# Fitting a helical minibinder to a MerR family protein

This site poses a problem of mixed chemistry. Valines, a methionine and aromatic rings offer surface to bury, but they lie among glutamates and amides that are costly to take out of water without a polar partner.

The target was a MerR HTH family regulatory protein from Bacteroidota, possibly a single domain of it: MSAEEMVEVTVFCNYHHIEYTFIDSLEENGLVKLTHVETQKFIPFAELHQVEKMIHMHQDLDINIAGIEAIVNMLQRVEQLQHENAKLKNQLRLYIHEL

The starting design was a 94-residue minibinder: MSRLERAIDAEIALLDRQIRELEPYADSPEAREVTEHLEMYKDYFSSLRSRAERSRKSGKASKEERERQSFALRVFRSSMRRLLRKYERFMRRQ

The predicted pose of the binder on its target:
């Protein structure tokens, strides 16, 4: 298994001035996937953008974990609908050209 | 001593040197932060070193356990790259 670039959770939390327990809560609720190595936790680089957005929701907008989970689920649904919409528009364009 | 143990020992020695080189700059908040994080990684490597030694001496380290230890070394090294660049930038300014 190759090691992808990661950020250690304690270092990350110090940088963002956020409690380690908040990151634990995100993982516990399935909102982030952490890599566990020995007794330490690491955030894969691919996850950083999403974690930073969730930190913003918490720190700047005062949204709790339940609210963050609801927002993340709604955003996933919006993305699904946007994908379906783009697909339908593309199919309509093909039918018009067929005529 | 295993190849893994030697690699971990090399990392610890490097971290010890860097921590010592930062000692004259203890008045700087930046130097204190870098030192704190270097010490944190030294603790990680020391713990891994002890586990690697125990596994070797027990004679019963599974393939999976050896792979986990190797992966841990790689993750610690990889996650430390940013810290080491920060250390280097700080020292250049001195």
């Amino acid at each position: 298994m190759s090691a992808e670039e990661m950020v250690e959770v304690t270092v990350f939390c110090n940088y963002h001035h956020i409690e380690y327990t908040f990151i634990d809560s995100l993982e516990e609720n399935g909102l982030v996937k952490l890599t566990h190595v020995e007794t330490q936790k690491f955030i894969p680089f691919a996850e950083l953008h999403q974690v930073e957005k969730m930190i913003h929701m918490h720190q700047d907008l005062d949204i709790n974990i339940a609210g963050i989970e609801a927002i993340v689920n709604m955003l996933q649904r919006v993305e699904q609908l946007q994908h379906e919409n783009a697909k339908l528009k593309n199919q309509l364009r093909l039918y018009i050209h067929e005529l | 001593m295993s190849r893994l143990e030697r690699a971990i020992d090399a990392e610890i020695a490097l971290l010890d040197r860097q921590i010592r080189e930062l000692e004259p700059y203890a008045d700087s908040p930046e130097a204190r932060e870098v030192t704190e994080h270097l010490e944190m990684y030294k603790d990680y490597f020391s713990s891994l070193r002890s586990r690697a030694e125990r596994s070797r001496k027990s004679g019963k380290a599974s393939k999976e356990e050896r792979e986990r230890q190797s992966f841990a070394l790689r993750v610690f090294r990889s996650s430390m790259r940013r810290l080491l660049r920060k250390y280097e930038r700080f020292m250049r300014r001195q």

All structures and binding effects here were computed, and would need confirming by experiment. Each mutant was made from, and compared with, the best design so far, called the working design. Residues belong to the binder unless marked as the target's.

## Helices 2 and 3 across the target's strands

The first mutant, Y44E with R51S and S78A, was predicted to bind more weakly. Tyr44 had hydrogen-bonded to target Glu8 and Gln40, Arg51 had paired with target Glu38, and Ser78 had made only glancing contact. The mutant could not be placed reliably, but a new carboxylate beside target Glu8 was a plausible liability.

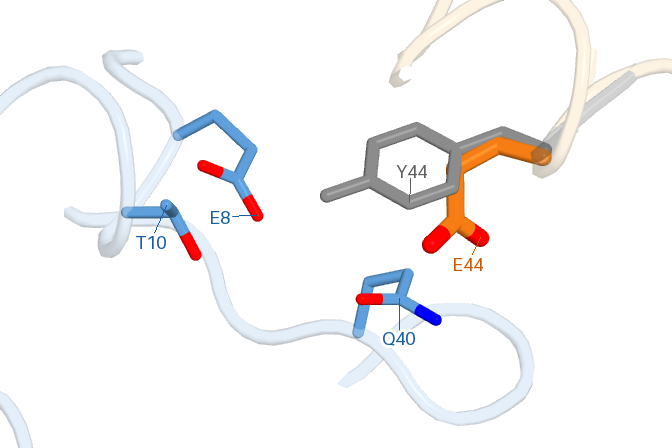
Y44E is overlaid on the earlier pose near target Glu8 and Gln40, with the old side chain gray, the new one orange and target residues blue. These views use one predicted model apiece and draw its polar contacts as dashes; the text goes by what most predictions agree on, which may be fewer bonds.

With H37N, F76Y and S79T, the modelled interface improved, and this became the working design. Tyr76 kept a ring against target Phe42 and added a hydrogen bond to target Gln40, while Thr79 extended its packing to target Met6. Asn37 stayed on target Val11 but lost the histidine's bond to target Asn14. No single edit could be credited.

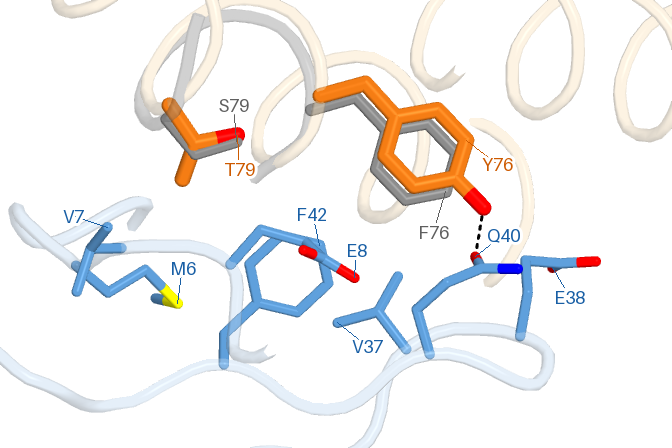
F76Y and S79T are shown with target Met6, Gln40 and Phe42.

M40Y, on helix 2, was far less likely to bind, by the model. Met40 had rested on target Thr10, and the mutant had no dependable pose. Perhaps a rigid ring could not fit where a flexible chain had.

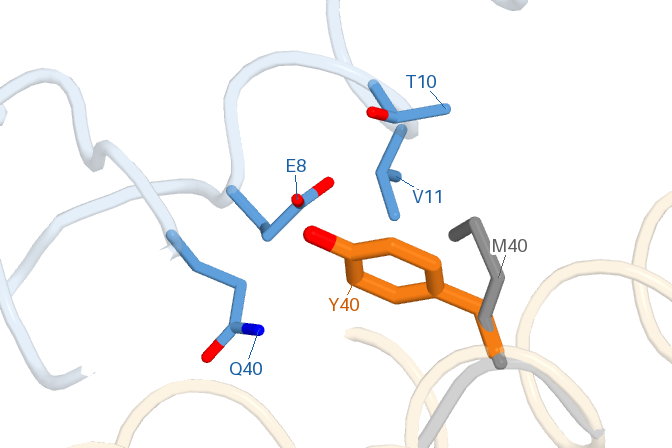
M40Y is overlaid on the earlier pose beside target Thr10 and Val11.

## Along the face of helix 3

R82W was expected to be a stronger binder and was carried forward. Arg82 had touched only target Phe45, whereas the indole lay against target Val7, Phe12, Tyr15 and Phe45. Covering this largely aromatic patch probably drove the gain. The pose also shifted: Arg74 paired with target Glu4 and Ser78 bonded to the backbone of target Met6, while Tyr44 left target Glu8.

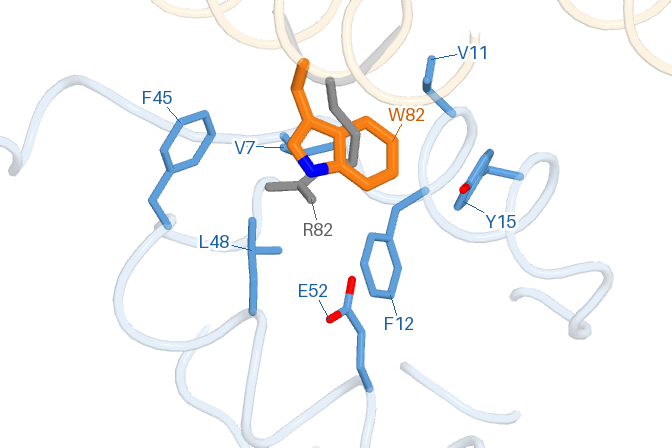
R82W is shown among target Val7, Phe12, Tyr15 and Phe45, with the old binder overlaid on the new pose.

Next door, L83I was inferior by the score. Both isomers packed against target Val11, but Phe71 and Thr79 lost interactions with target Met6, and Arg74 lost its salt bridge. Branching nearer the backbone may have altered how the helix sat.

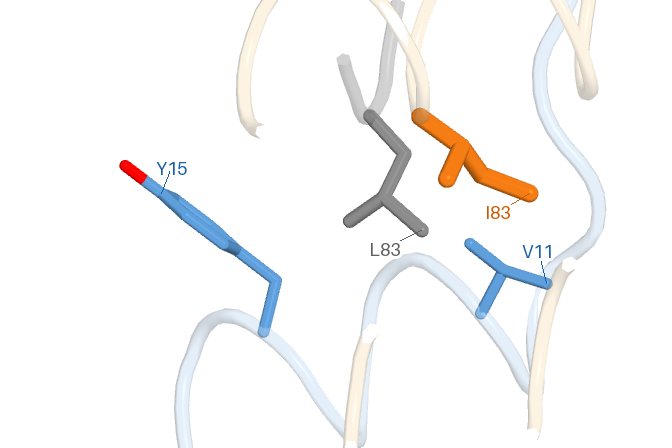
L83I is shown beside target Val11 and Tyr15.

Combining E11S, R74K and V75I gave a mutant predicted to bind more weakly. Lys74 did not maintain the bridge to target Glu4, and Ile75 kept target Phe42 but lost target Met6. Position 11, on helix 1, had no lasting contact either way, so the helix 3 edits were the likelier cause.

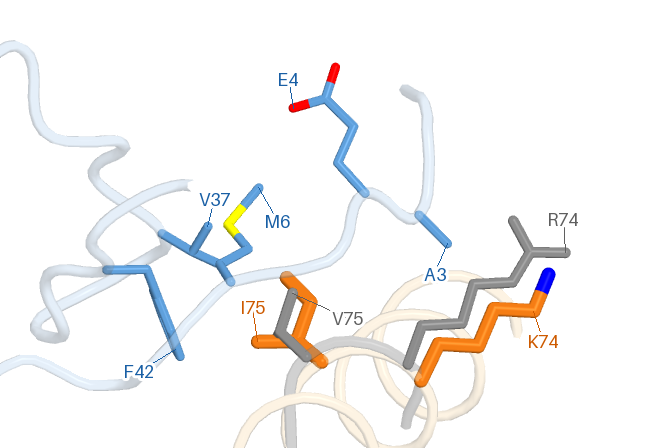
V75I and R74K are shown with target Glu4, Met6 and Phe42.

The mutant carrying R74H, Y76L and K86T was far inferior by the score. No trustworthy pose emerged. The edits removed the side chains that had bonded to target Glu4, Gln40 and Glu52 respectively, so several polar anchors presumably went together.

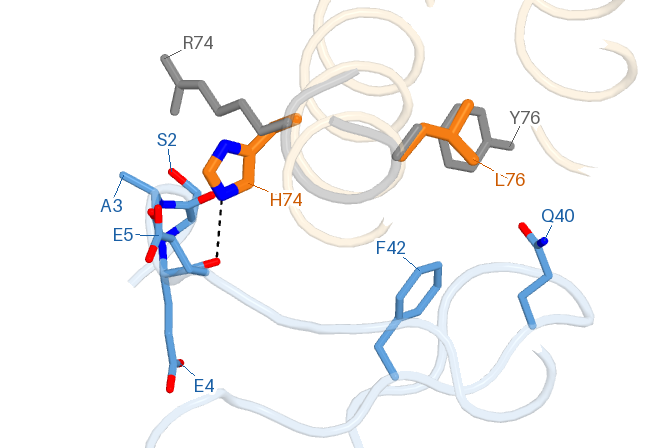
R74H and Y76L are shown with target Glu4, Gln40 and Phe42.

R74Y, Y76L and T79I together were expected to give a much weaker binder, again without a reliable pose. Besides removing the partners of target Glu4 and Gln40, they replaced Thr79, which had hydrogen-bonded to the target backbone at Met6 and Glu8. Isoleucine retains threonine's branching but has no hydroxyl to offer.

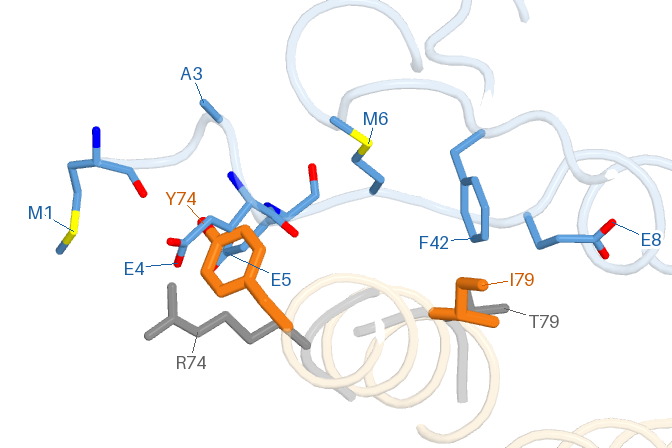
T79I and R74Y are overlaid on the earlier pose near target Glu4, Met6 and Glu8.

## Target Tyr15 and the surrounding glutamates

The mutant with E33I, Y41I and K86R was predicted to bind more tightly and became the working design. Where Glu33 had only grazed the surface, Ile33 lay against target Asn14, Tyr15 and His17. Ile41 kept target Val11 while releasing target Glu8, and Arg86 preserved the lysine's contacts with target Tyr15 and Glu52. Glu30 also gained a hydrogen bond to target Tyr15, so the benefit may have been distributed.

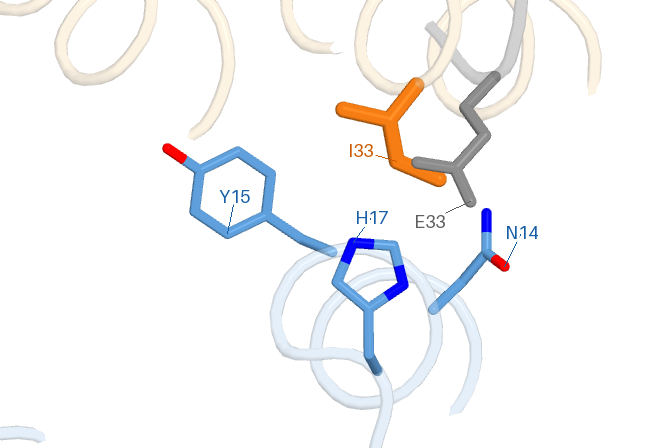
E33I is shown with target Asn14, Tyr15 and His17.

With E30F, R51L and R74Q, the modelled interface deteriorated sharply. Phe30 still touched target Tyr15 but lacked the hydrogen bond, and the salt bridges from positions 51 and 74 to target Glu38 and Glu4 disappeared. These polar losses may have added up.

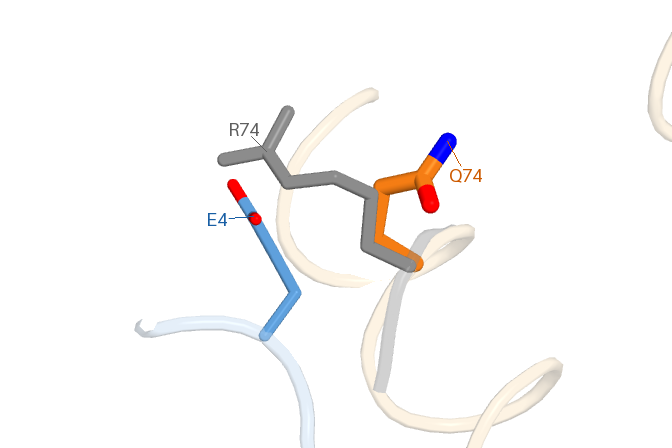
R74Q is shown beside target Glu4.

Y44R alone was predicted to bind far more weakly. In the working design, Tyr44 was again packed against and hydrogen-bonded to target Glu8. Arginine substituted a salt bridge, while Glu30, Ile33 and Ile41 lost contacts along helix 2. Complementary charge apparently could not replace the fit of the phenol.

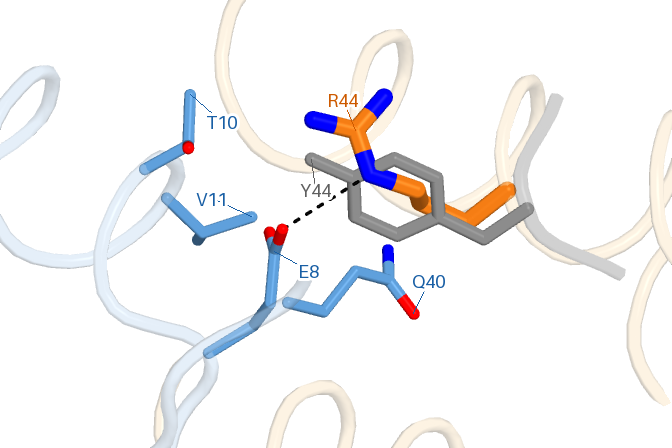
Y44R is shown with target Glu8, Thr10 and Gln40.

S28D, Y44R and W82F made binding much less likely, by the model. Loop residue 28 had no stable contact, and Phe82 still covered the aromatic patch, even reaching target Leu48. Arg44 again paired with target Glu8 as Ile41 left target Val11. Since Y44R was so costly alone, this said little about phenylalanine at 82.

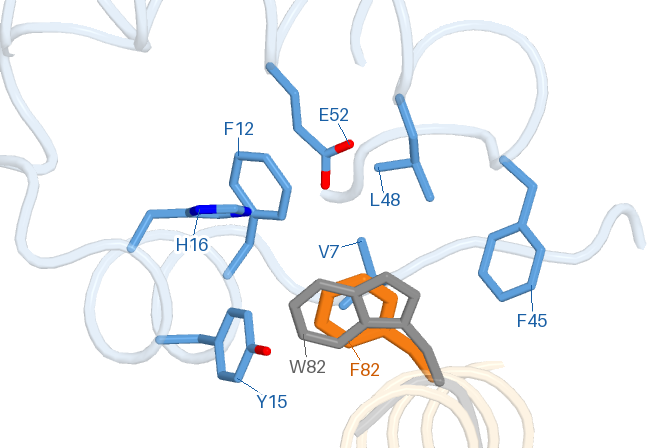
W82F is shown among target Phe12, Tyr15, Phe45 and Leu48.

## Helix 1 and the edge near target Glu38

A13E left the design about level by the score and was not kept. Neither residue at this helix 1 position engaged the target. The bridge from Arg74 to target Glu4 lapsed, suggesting that it was not essential.

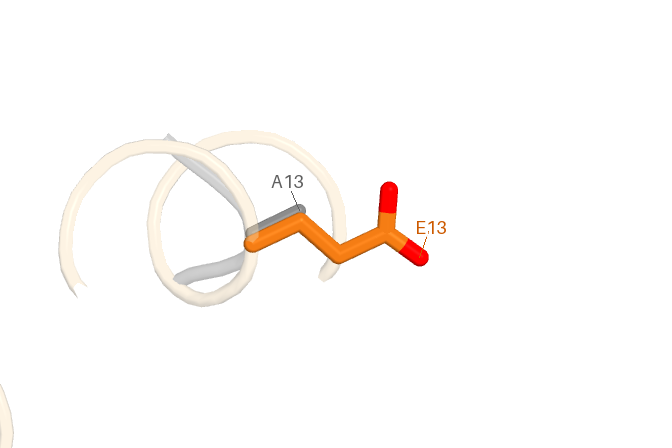
A13E is shown with no target residue near enough to draw.

Predicted binding was essentially unchanged by R51H, which was also left behind. His51 gave up the bridge to target Glu38, but Glu65 no longer sat close to that same carboxylate. The lost attraction and the relieved repulsion may have cancelled.

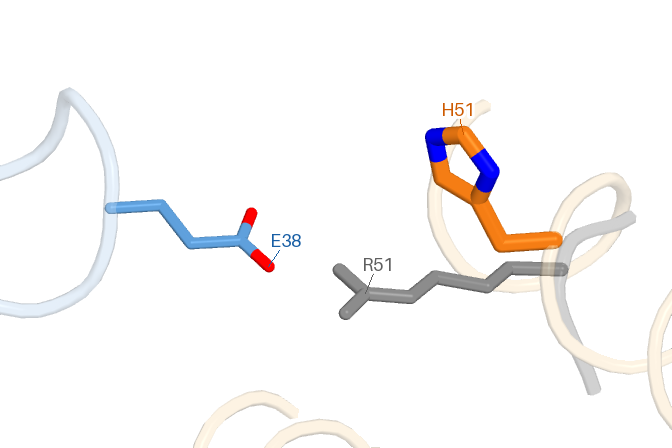
R51H is shown beside target Glu38.

## Packing from the centre to the rim

I41L, Y44H and S78W yielded what was expected to be a far weaker binder. Leu41 kept target Val11, and His44 hydrogen-bonded to target Glu8 and Thr10. Trp78 lay on target Glu4 and Glu5, giving up serine's bond to the backbone of target Met6. That looked a poor trade, though the other edits could have contributed.

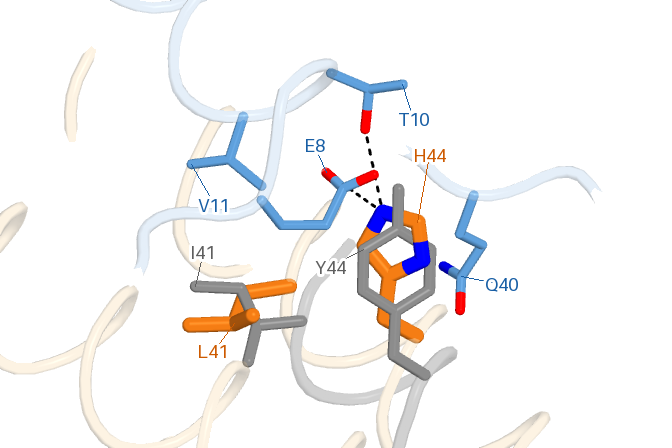
Y44H and I41L are shown with target Glu8, Thr10 and Val11.

The modelled interface deteriorated with R68M on helix 3. Arg68 had formed a salt bridge with target Glu38, whereas methionine settled on target Val37, and Tyr44 lost hold of target Glu8. A positive charge seemed more useful here than added nonpolar contact.

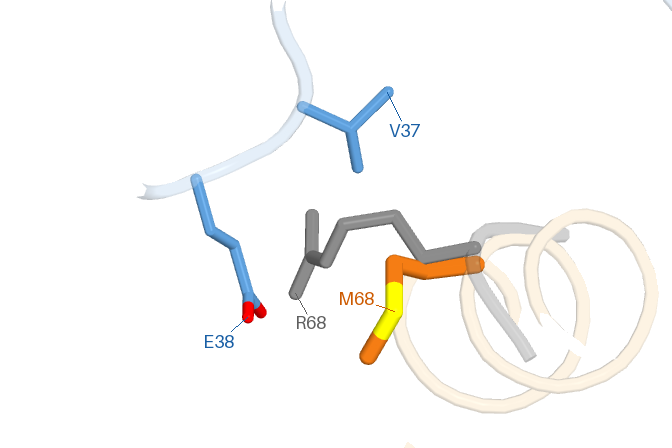
R68M is shown with target Val37 and Glu38.

The mutant combining Y44H, F71L and R86L was markedly inferior by the score. His44 hardly reached the target, Leu71 kept target Val37 but lost target Met6 and Phe42, and Leu86 stayed on target Tyr15 with no charge for target Glu52. Each replacement did less than the original, so the cost could not be apportioned.

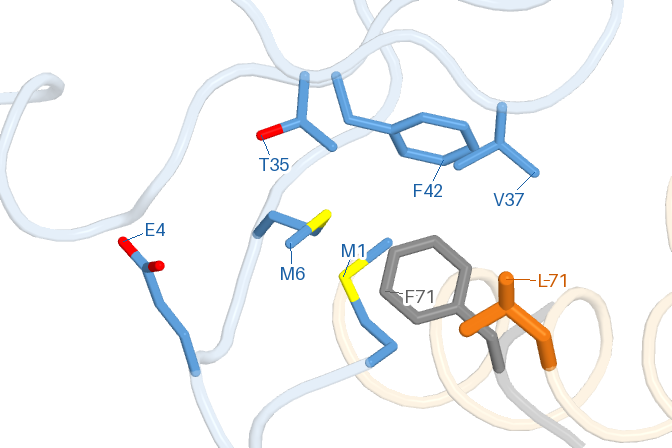
F71L is shown with target Met6, Val37 and Phe42.

I33S was about as likely to bind as the working design, by the model, and Ile33 was retained. Serine shed the packing on target Asn14 and Tyr15 and only brushed target His17, while Glu30 lost its hydrogen bond. The contacts did not explain this tolerance, which cautioned against crediting E33I for the earlier gain.

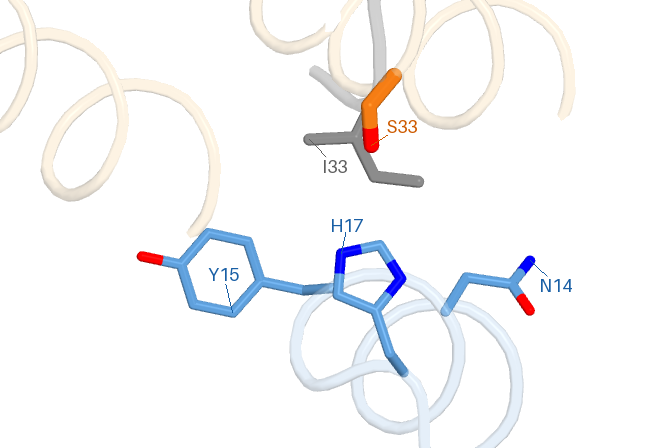
I33S is shown with target Asn14, Tyr15 and His17.

With E30M, R51L and L83V, the design was predicted to bind more weakly. Met30 touched target Tyr15 without a hydrogen bond, Leu51 abandoned target Glu38, and the shorter Val83 no longer reached target Tyr15. Similar losses had been tolerated in other mutants, so their combination may have mattered.

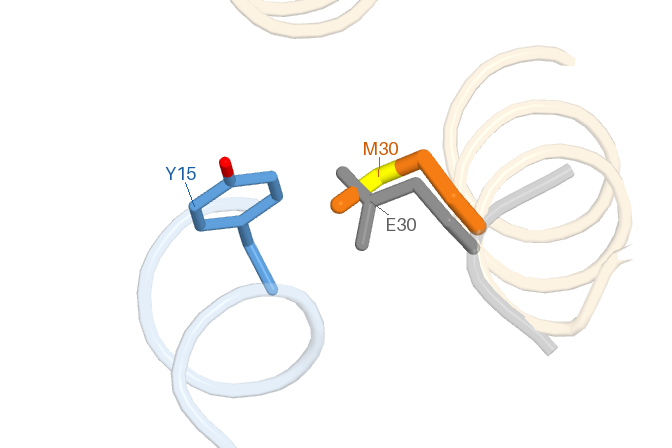
E30M is shown beside target Tyr15.

## The whole interface

The best design overall carried E33I, H37N, Y41I, F76Y, S79T, R82W and K86R. Its interface was confidently modelled, and it was far superior to the start by the score.

Its sequence was: MSRLERAIDAEIALLDRQIRELEPYADSPEARIVTENLEMIKDYFSSLRSRAERSRKSGKASKEERERQSFALRVYRSTMRWLLRRYERFMRRQ

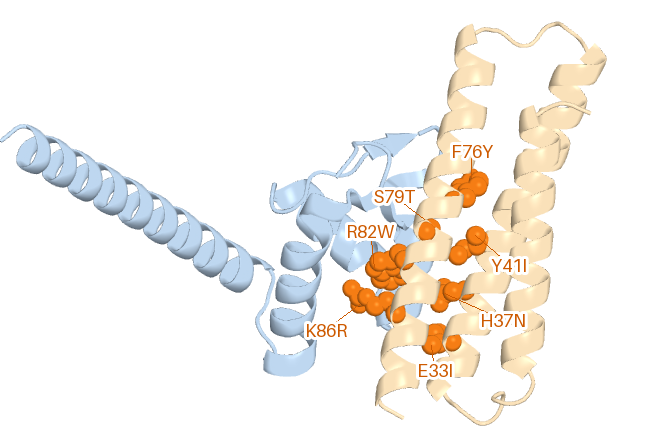
The final complex is shown with the target pale blue, the binder pale orange and side chains that differ from the start as orange spheres.

The predictions favored a large aromatic at 82 against target Val7, Phe12, Tyr15 and Phe45, with tryptophan giving the only gain traced to a single edit. Single edits also supported tyrosine at 44 beside target Glu8, flexible methionine at 40, leucine at 83 and arginine at 68 opposite target Glu38.

Less directly, they favored Phe71 and Val75 over target Met6 and Phe42, Tyr76 bonded to target Gln40, small hydroxyl side chains at 78 and 79 along the target backbone, and a positive charge at 86 near target Glu52. Positions 13, 33 and 51 each tolerated the substitution tried alone.

The changes to avoid, by the model, were tyrosine at 40, arginine at 44, methionine at 68, β-branching at 83, and removing several polar partners at once.